# Mutating a nanobody against a PilZ domain protein

The target is a PilZ domain-containing protein from unclassified Acidobacteriota: MVPGKTTSRPATSPSRRLTSRVPTPGDVWVYWRCHGREDVSRVRDMSMGGLFIETSEPKDEGVRARLDFLVQEGQIRADAEVRHASSGIGLGLKFTALSEQDRPKLAALLTRLRAARNSH

The starting binder is a nanobody, numbered sequentially along its chain: EVQLQASGGGFVQPGGSLRLSCAASGANHNQSVNGWFRQAPGKEREFVSAILNPGGYTHYYADSVKGRFTISRDNSKNTVYLQMNSLRAEDTATYYCAWVQKKGIYRLKFYWGQGTQVTVSS

The site centres on the target's strands. The nanobody's CDR loops meet target W29 and V40, while its framework covers target Y31, L70 and V71 and forms salt bridges with E38, R66 and K105.

All structures and outcomes here are computed predictions, not measurements. Each candidate mutates the best binder so far, the incumbent, and is compared with it.

## F110P

Suppose F110P enters the binder. What happens to binding?

Prediction: probably little change. In CDR3, phenylalanine lies across target E38, D39 and V40, whereas proline reaches only D39. Binder W112 picks up target Y31, perhaps compensating. The starting design remains the incumbent.

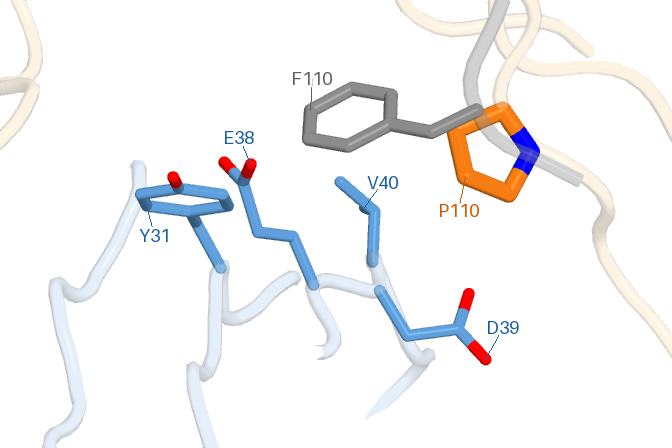
F110P beside target Y31, E38, D39 and V40, with the old side chain gray, the new one orange and target residues blue. These views use one predicted model apiece and draw its polar contacts as dashes; the description keeps to bonds found in a majority of the models.

## Y57D + K102R

Does Y57D + K102R outperform the incumbent?

Prediction: yes, it does. Position 57 in CDR2 makes no lasting contact either way, and CDR3's new R102 sits near target R42, a like charge. Binder R45 gains a backbone hydrogen bond to target R33, but the mutated residues' own contacts don't explain the gain. Both mutations carry forward.

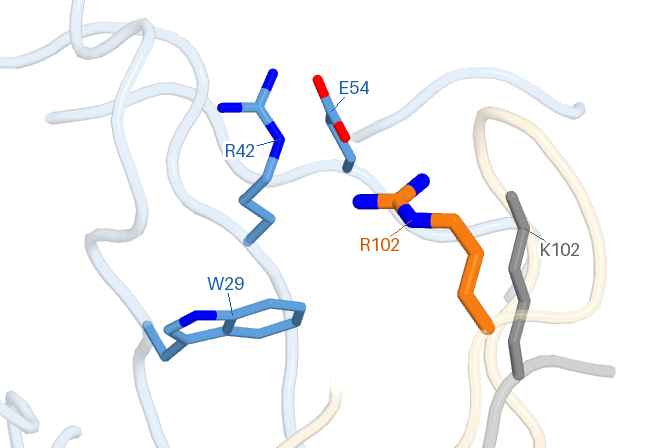
K102R with target W29, R42 and E54.

## R102N + I105Y

Where does R102N + I105Y stand against the incumbent?

Prediction: level with it. Neutral asparagine removes the like-charge pairing and only grazes target R42. Also in CDR3, isoleucine's faint contact with target E54 disappears with tyrosine. Either the repulsion costs little or the changes offset each other. Neither is kept.

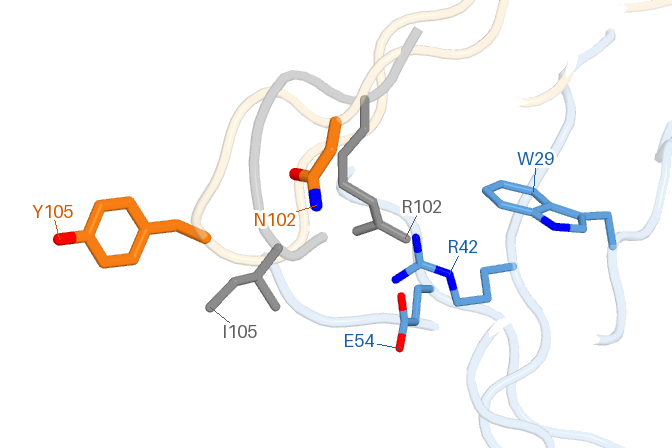
R102N + I105Y with target W29, R42 and E54.

## P54N + Y106T

What does P54N + Y106T do to binding?

Prediction: neutral. CDR2's N54 brushes target D27, where proline had no stable contact. In CDR3, tyrosine rests against target E54, while the smaller threonine only skims E54 and G88. A new hydrogen bond from binder D63 to target Q101 may offset that loss. The incumbent stays.

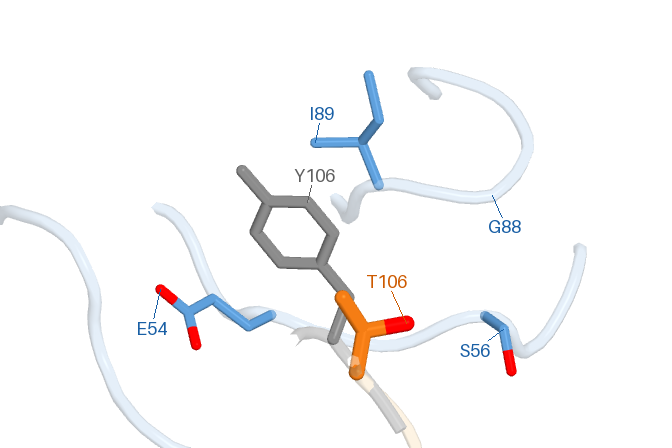
Y106T with target E54, S56, G88 and I89.

## L52E + L108E

How would you characterise the effect of L52E + L108E?

Prediction: favourable, with improved binding. Both leucines lean on target W29. In CDR2, E52 retains only a light touch. In CDR3, E108 keeps W29, gives up target S41 and forms a salt bridge with target R42. Opposite charges offer a plausible explanation, but neither mutation can take the credit alone. Both carry forward.

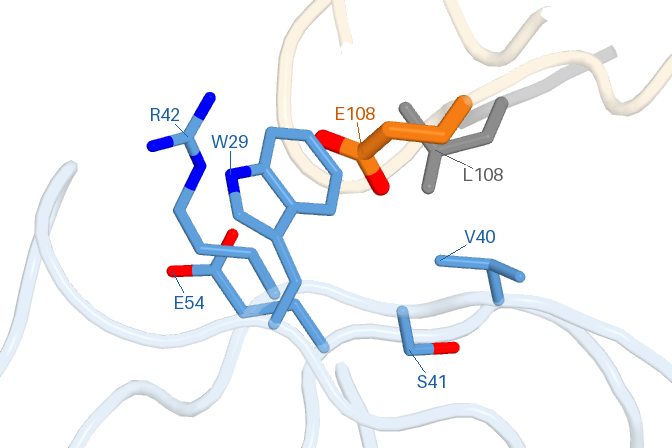
L108E with target W29, V40, S41, R42 and E54.

## F110L

What happens if F110L is introduced?

Prediction: binding likely improves. In the incumbent, F110 contacts only target V40, whereas leucine spans E38, D39 and V40. Its flexible, nonpolar side chain may settle against this strand more easily than a broad ring. Binder R107 also gains contact with target S56. F110L is kept.

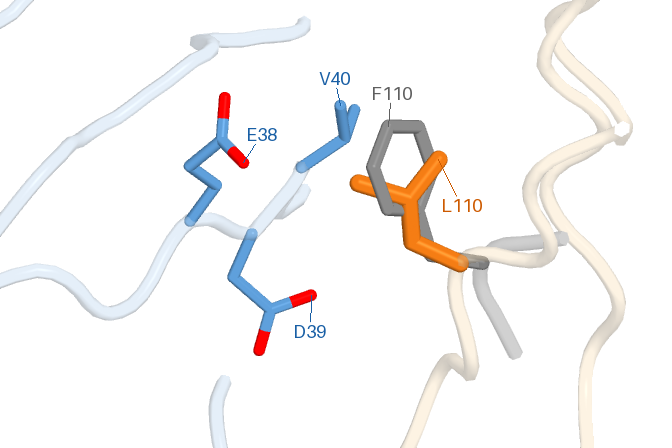
F110L with target E38, D39 and V40.

## R107K

Does R107K bind better than the incumbent?

Prediction: no, they perform alike. Lysine preserves this CDR3 residue's positive charge but loosens its contact with target S56, while binder F47 gains target D68. Close contact with S56 appears dispensable. R107 stays.

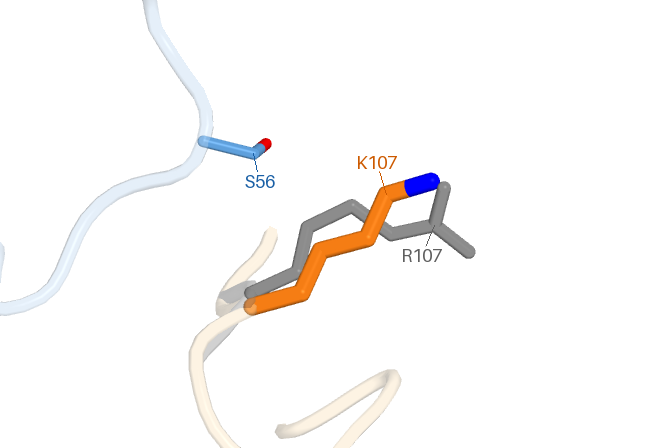
R107K with target S56.

## Y106L + L110G

Where does Y106L + L110G rank beside the incumbent?

Prediction: behind it. Position 106 trades target E54 and I89 for a glancing contact with S56. Glycine, lacking a side chain, leaves target E38, D39 and V40 altogether. Binder R102 now rests against target R42, but the lost packing probably matters more. The pair is dropped, with their separate costs unknown.

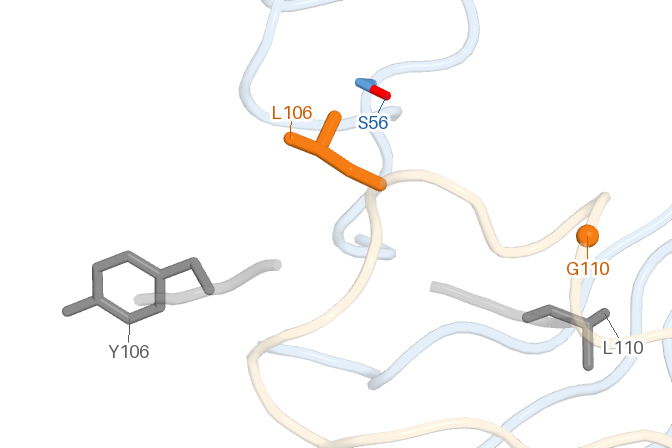
Y106L + L110G near target S56, with the old binder superimposed on the new pose.

## E108L

What is the effect of E108L?

Prediction: neutral. Restoring leucine keeps contact with target W29 and regains S41, while binder Y60 picks up target Q72. Glutamate's charge therefore seems inessential here, which cautions against attributing the earlier gain to its salt bridge. E108 stays.

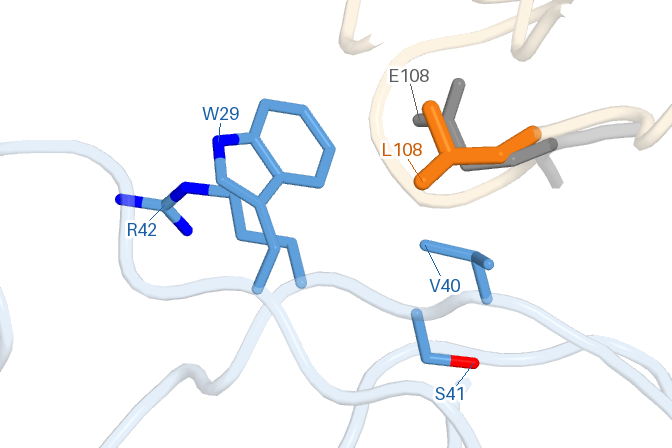
E108L with target W29, V40, S41 and R42.

## V33Q + Y106K

How is binding affected by V33Q + Y106K?

Prediction: very unfavourably, with a large loss. In CDR1, polar glutamine still meets target W29, as valine does. K106 keeps target E54 but loses I89. Elsewhere, a hydrogen bond from binder E52 to target W29 disappears, as does binder R107's contact with S56. Disturbed packing around W29 may contribute, though either mutation could be responsible. Both are discarded.

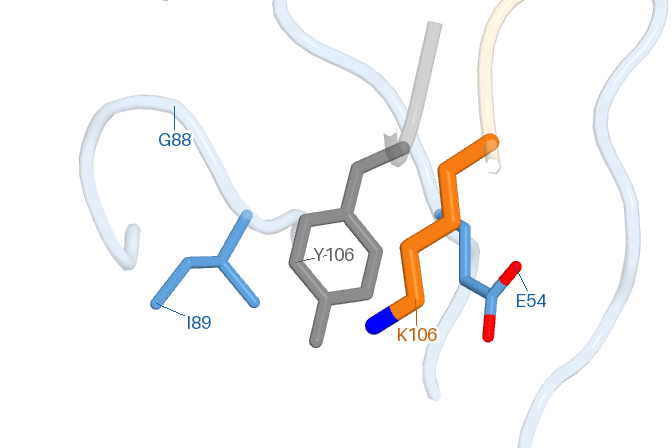
Y106K with target E54, G88 and I89.

## L110V

Suppose the binder carries L110V. How does binding respond?

Prediction: it probably weakens. Valine keeps target D39 and V40 but loses E38, and binder E108 ends up near target E54, another negative charge. Leucine's longer reach seems useful, although coverage cannot be everything, since proline earlier matched phenylalanine while touching less. L110 stays.

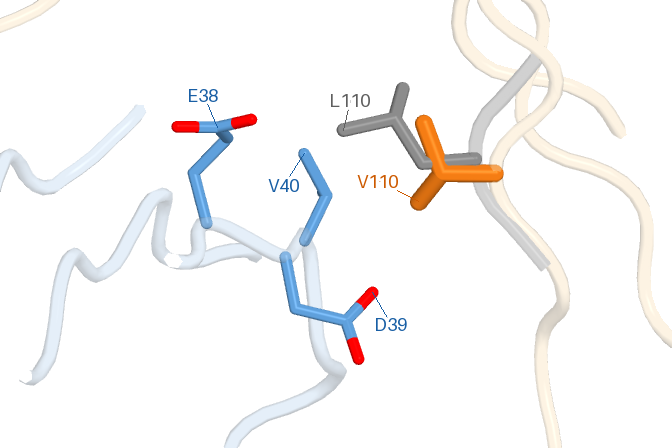
L110V with target E38, D39 and V40.

## Y106F

Does Y106F outperform the incumbent?

Prediction: no, the two are comparable. Phenylalanine lies against target E54 and I89 just as tyrosine does, suggesting that the hydroxyl adds little. The incumbent keeps Y106.

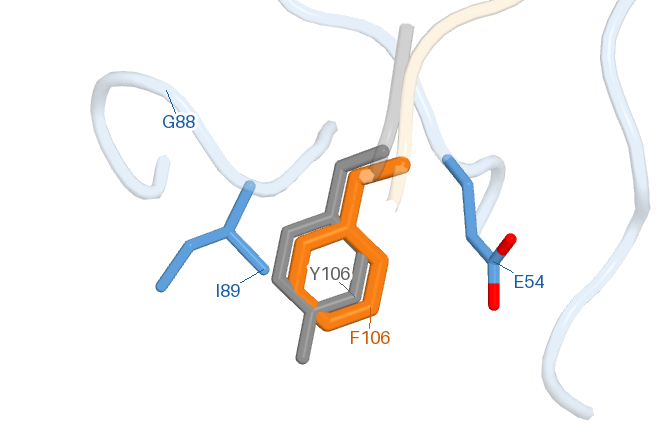
Y106F with target E54, G88 and I89.

## V100I + R102K

Where does V100I + R102K stand relative to the incumbent?

Prediction: behind. In CDR3, isoleucine adds target W29 to valine's contact with V40, but binder L110 loses V40, possibly crowded by the extra branched bulk. K102, like arginine, sits near positive target R42. Reversing the earlier K102R could also contribute. Neither mutation is kept.

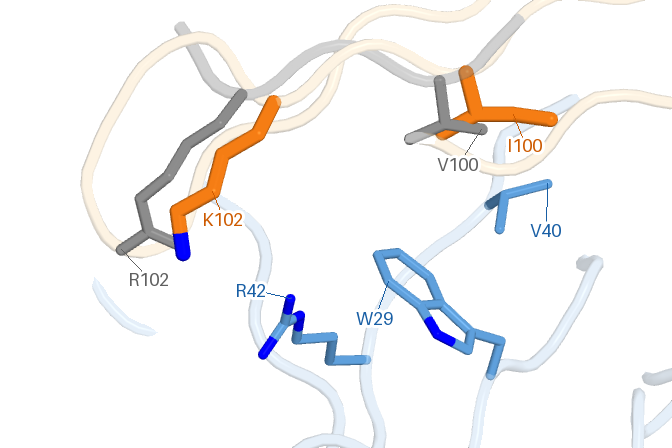
V100I + R102K with target W29, V40 and R42.

## S32L + V100K

How does S32L + V100K affect binding?

Prediction: positively. In CDR1, leucine reaches target W29, where serine had no stable contact. K100 keeps target V40, adds W29, forms a salt bridge with D39 and hydrogen-bonds to the V40 backbone. Lysine seems well suited, with a carbon chain for the nonpolar surface and a charged tip for the acid.

Binder F47 and Y60 also gain target D68 and Q72, respectively, while binder E52 loses its hydrogen bond to W29 and Y106 leaves target E54 and I89. The mutations share the credit, and both carry forward.

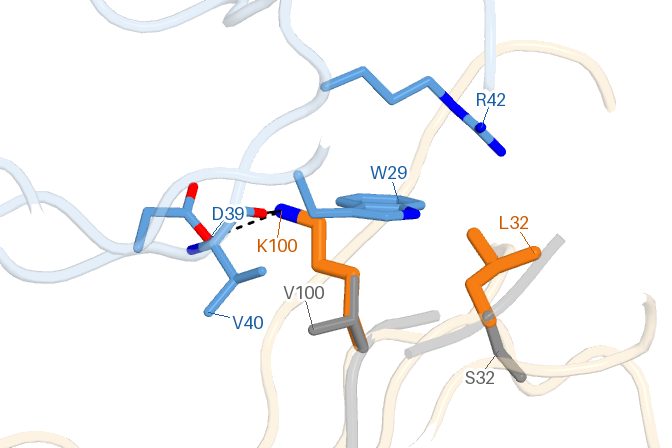
S32L + V100K with target W29, D39, V40 and R42.

## N30R + P54N

How would you describe the effect of N30R + P54N?

Prediction: neutral, with binding essentially unaltered. Neither position, in CDR1 and CDR2 respectively, holds a contact with the target before or after. Binder V33 gains target V40 and binder T58 gains Q72, without evident benefit. The incumbent stays.

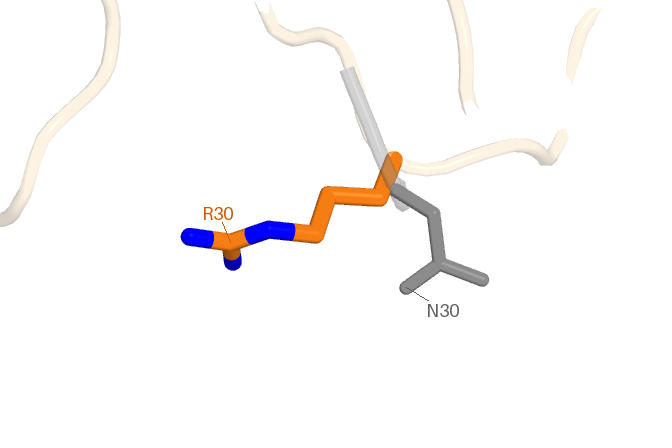
N30R, with no target residue near enough to draw.

## The resulting design

The best design carries S32L + L52E + Y57D + V100K + K102R + L108E + F110L. It is predicted to bind far better than the start, with a confidently modelled interface.

Its sequence is: EVQLQASGGGFVQPGGSLRLSCAASGANHNQLVNGWFRQAPGKEREFVSAIENPGGDTHYYADSVKGRFTISRDNSKNTVYLQMNSLRAEDTATYYCAWKQRKGIYREKLYWGQGTQVTVSS

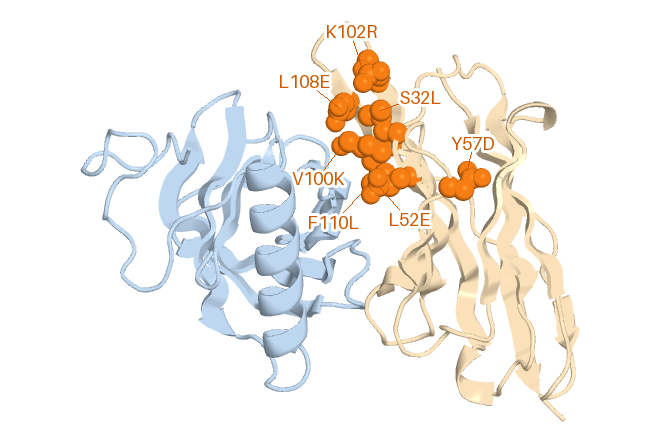
The final complex, with the target pale blue, the binder pale orange and side chains that differ from the start as orange spheres.

## What this target wants

The predictions favour nonpolar cover for target W29 and V40, with charged partners at the edges. Binder L32 and V33 cover W29, joined by E52 and K100, whose positive tip pairs with target D39. Leucine is the preferred residue tried at binder 110, against D39 and V40. Binder 108 accepts either glutamate, which can pair with target R42, or leucine.

The unmutated framework supplies the rest. Its aromatic F37, F47, Y60 and W112 cover target Y31, L70, V71 and E38. Its charged residues form salt bridges: binder E44 with target R33 and R66, R45 with E38, and D63 with R77 and K105.

The predictions argue against valine at binder 110 and against Y106L + L110G, V100I + R102K and especially V33Q + Y106K. Those paired results are warnings about combinations, since none reveals what its mutations cost alone.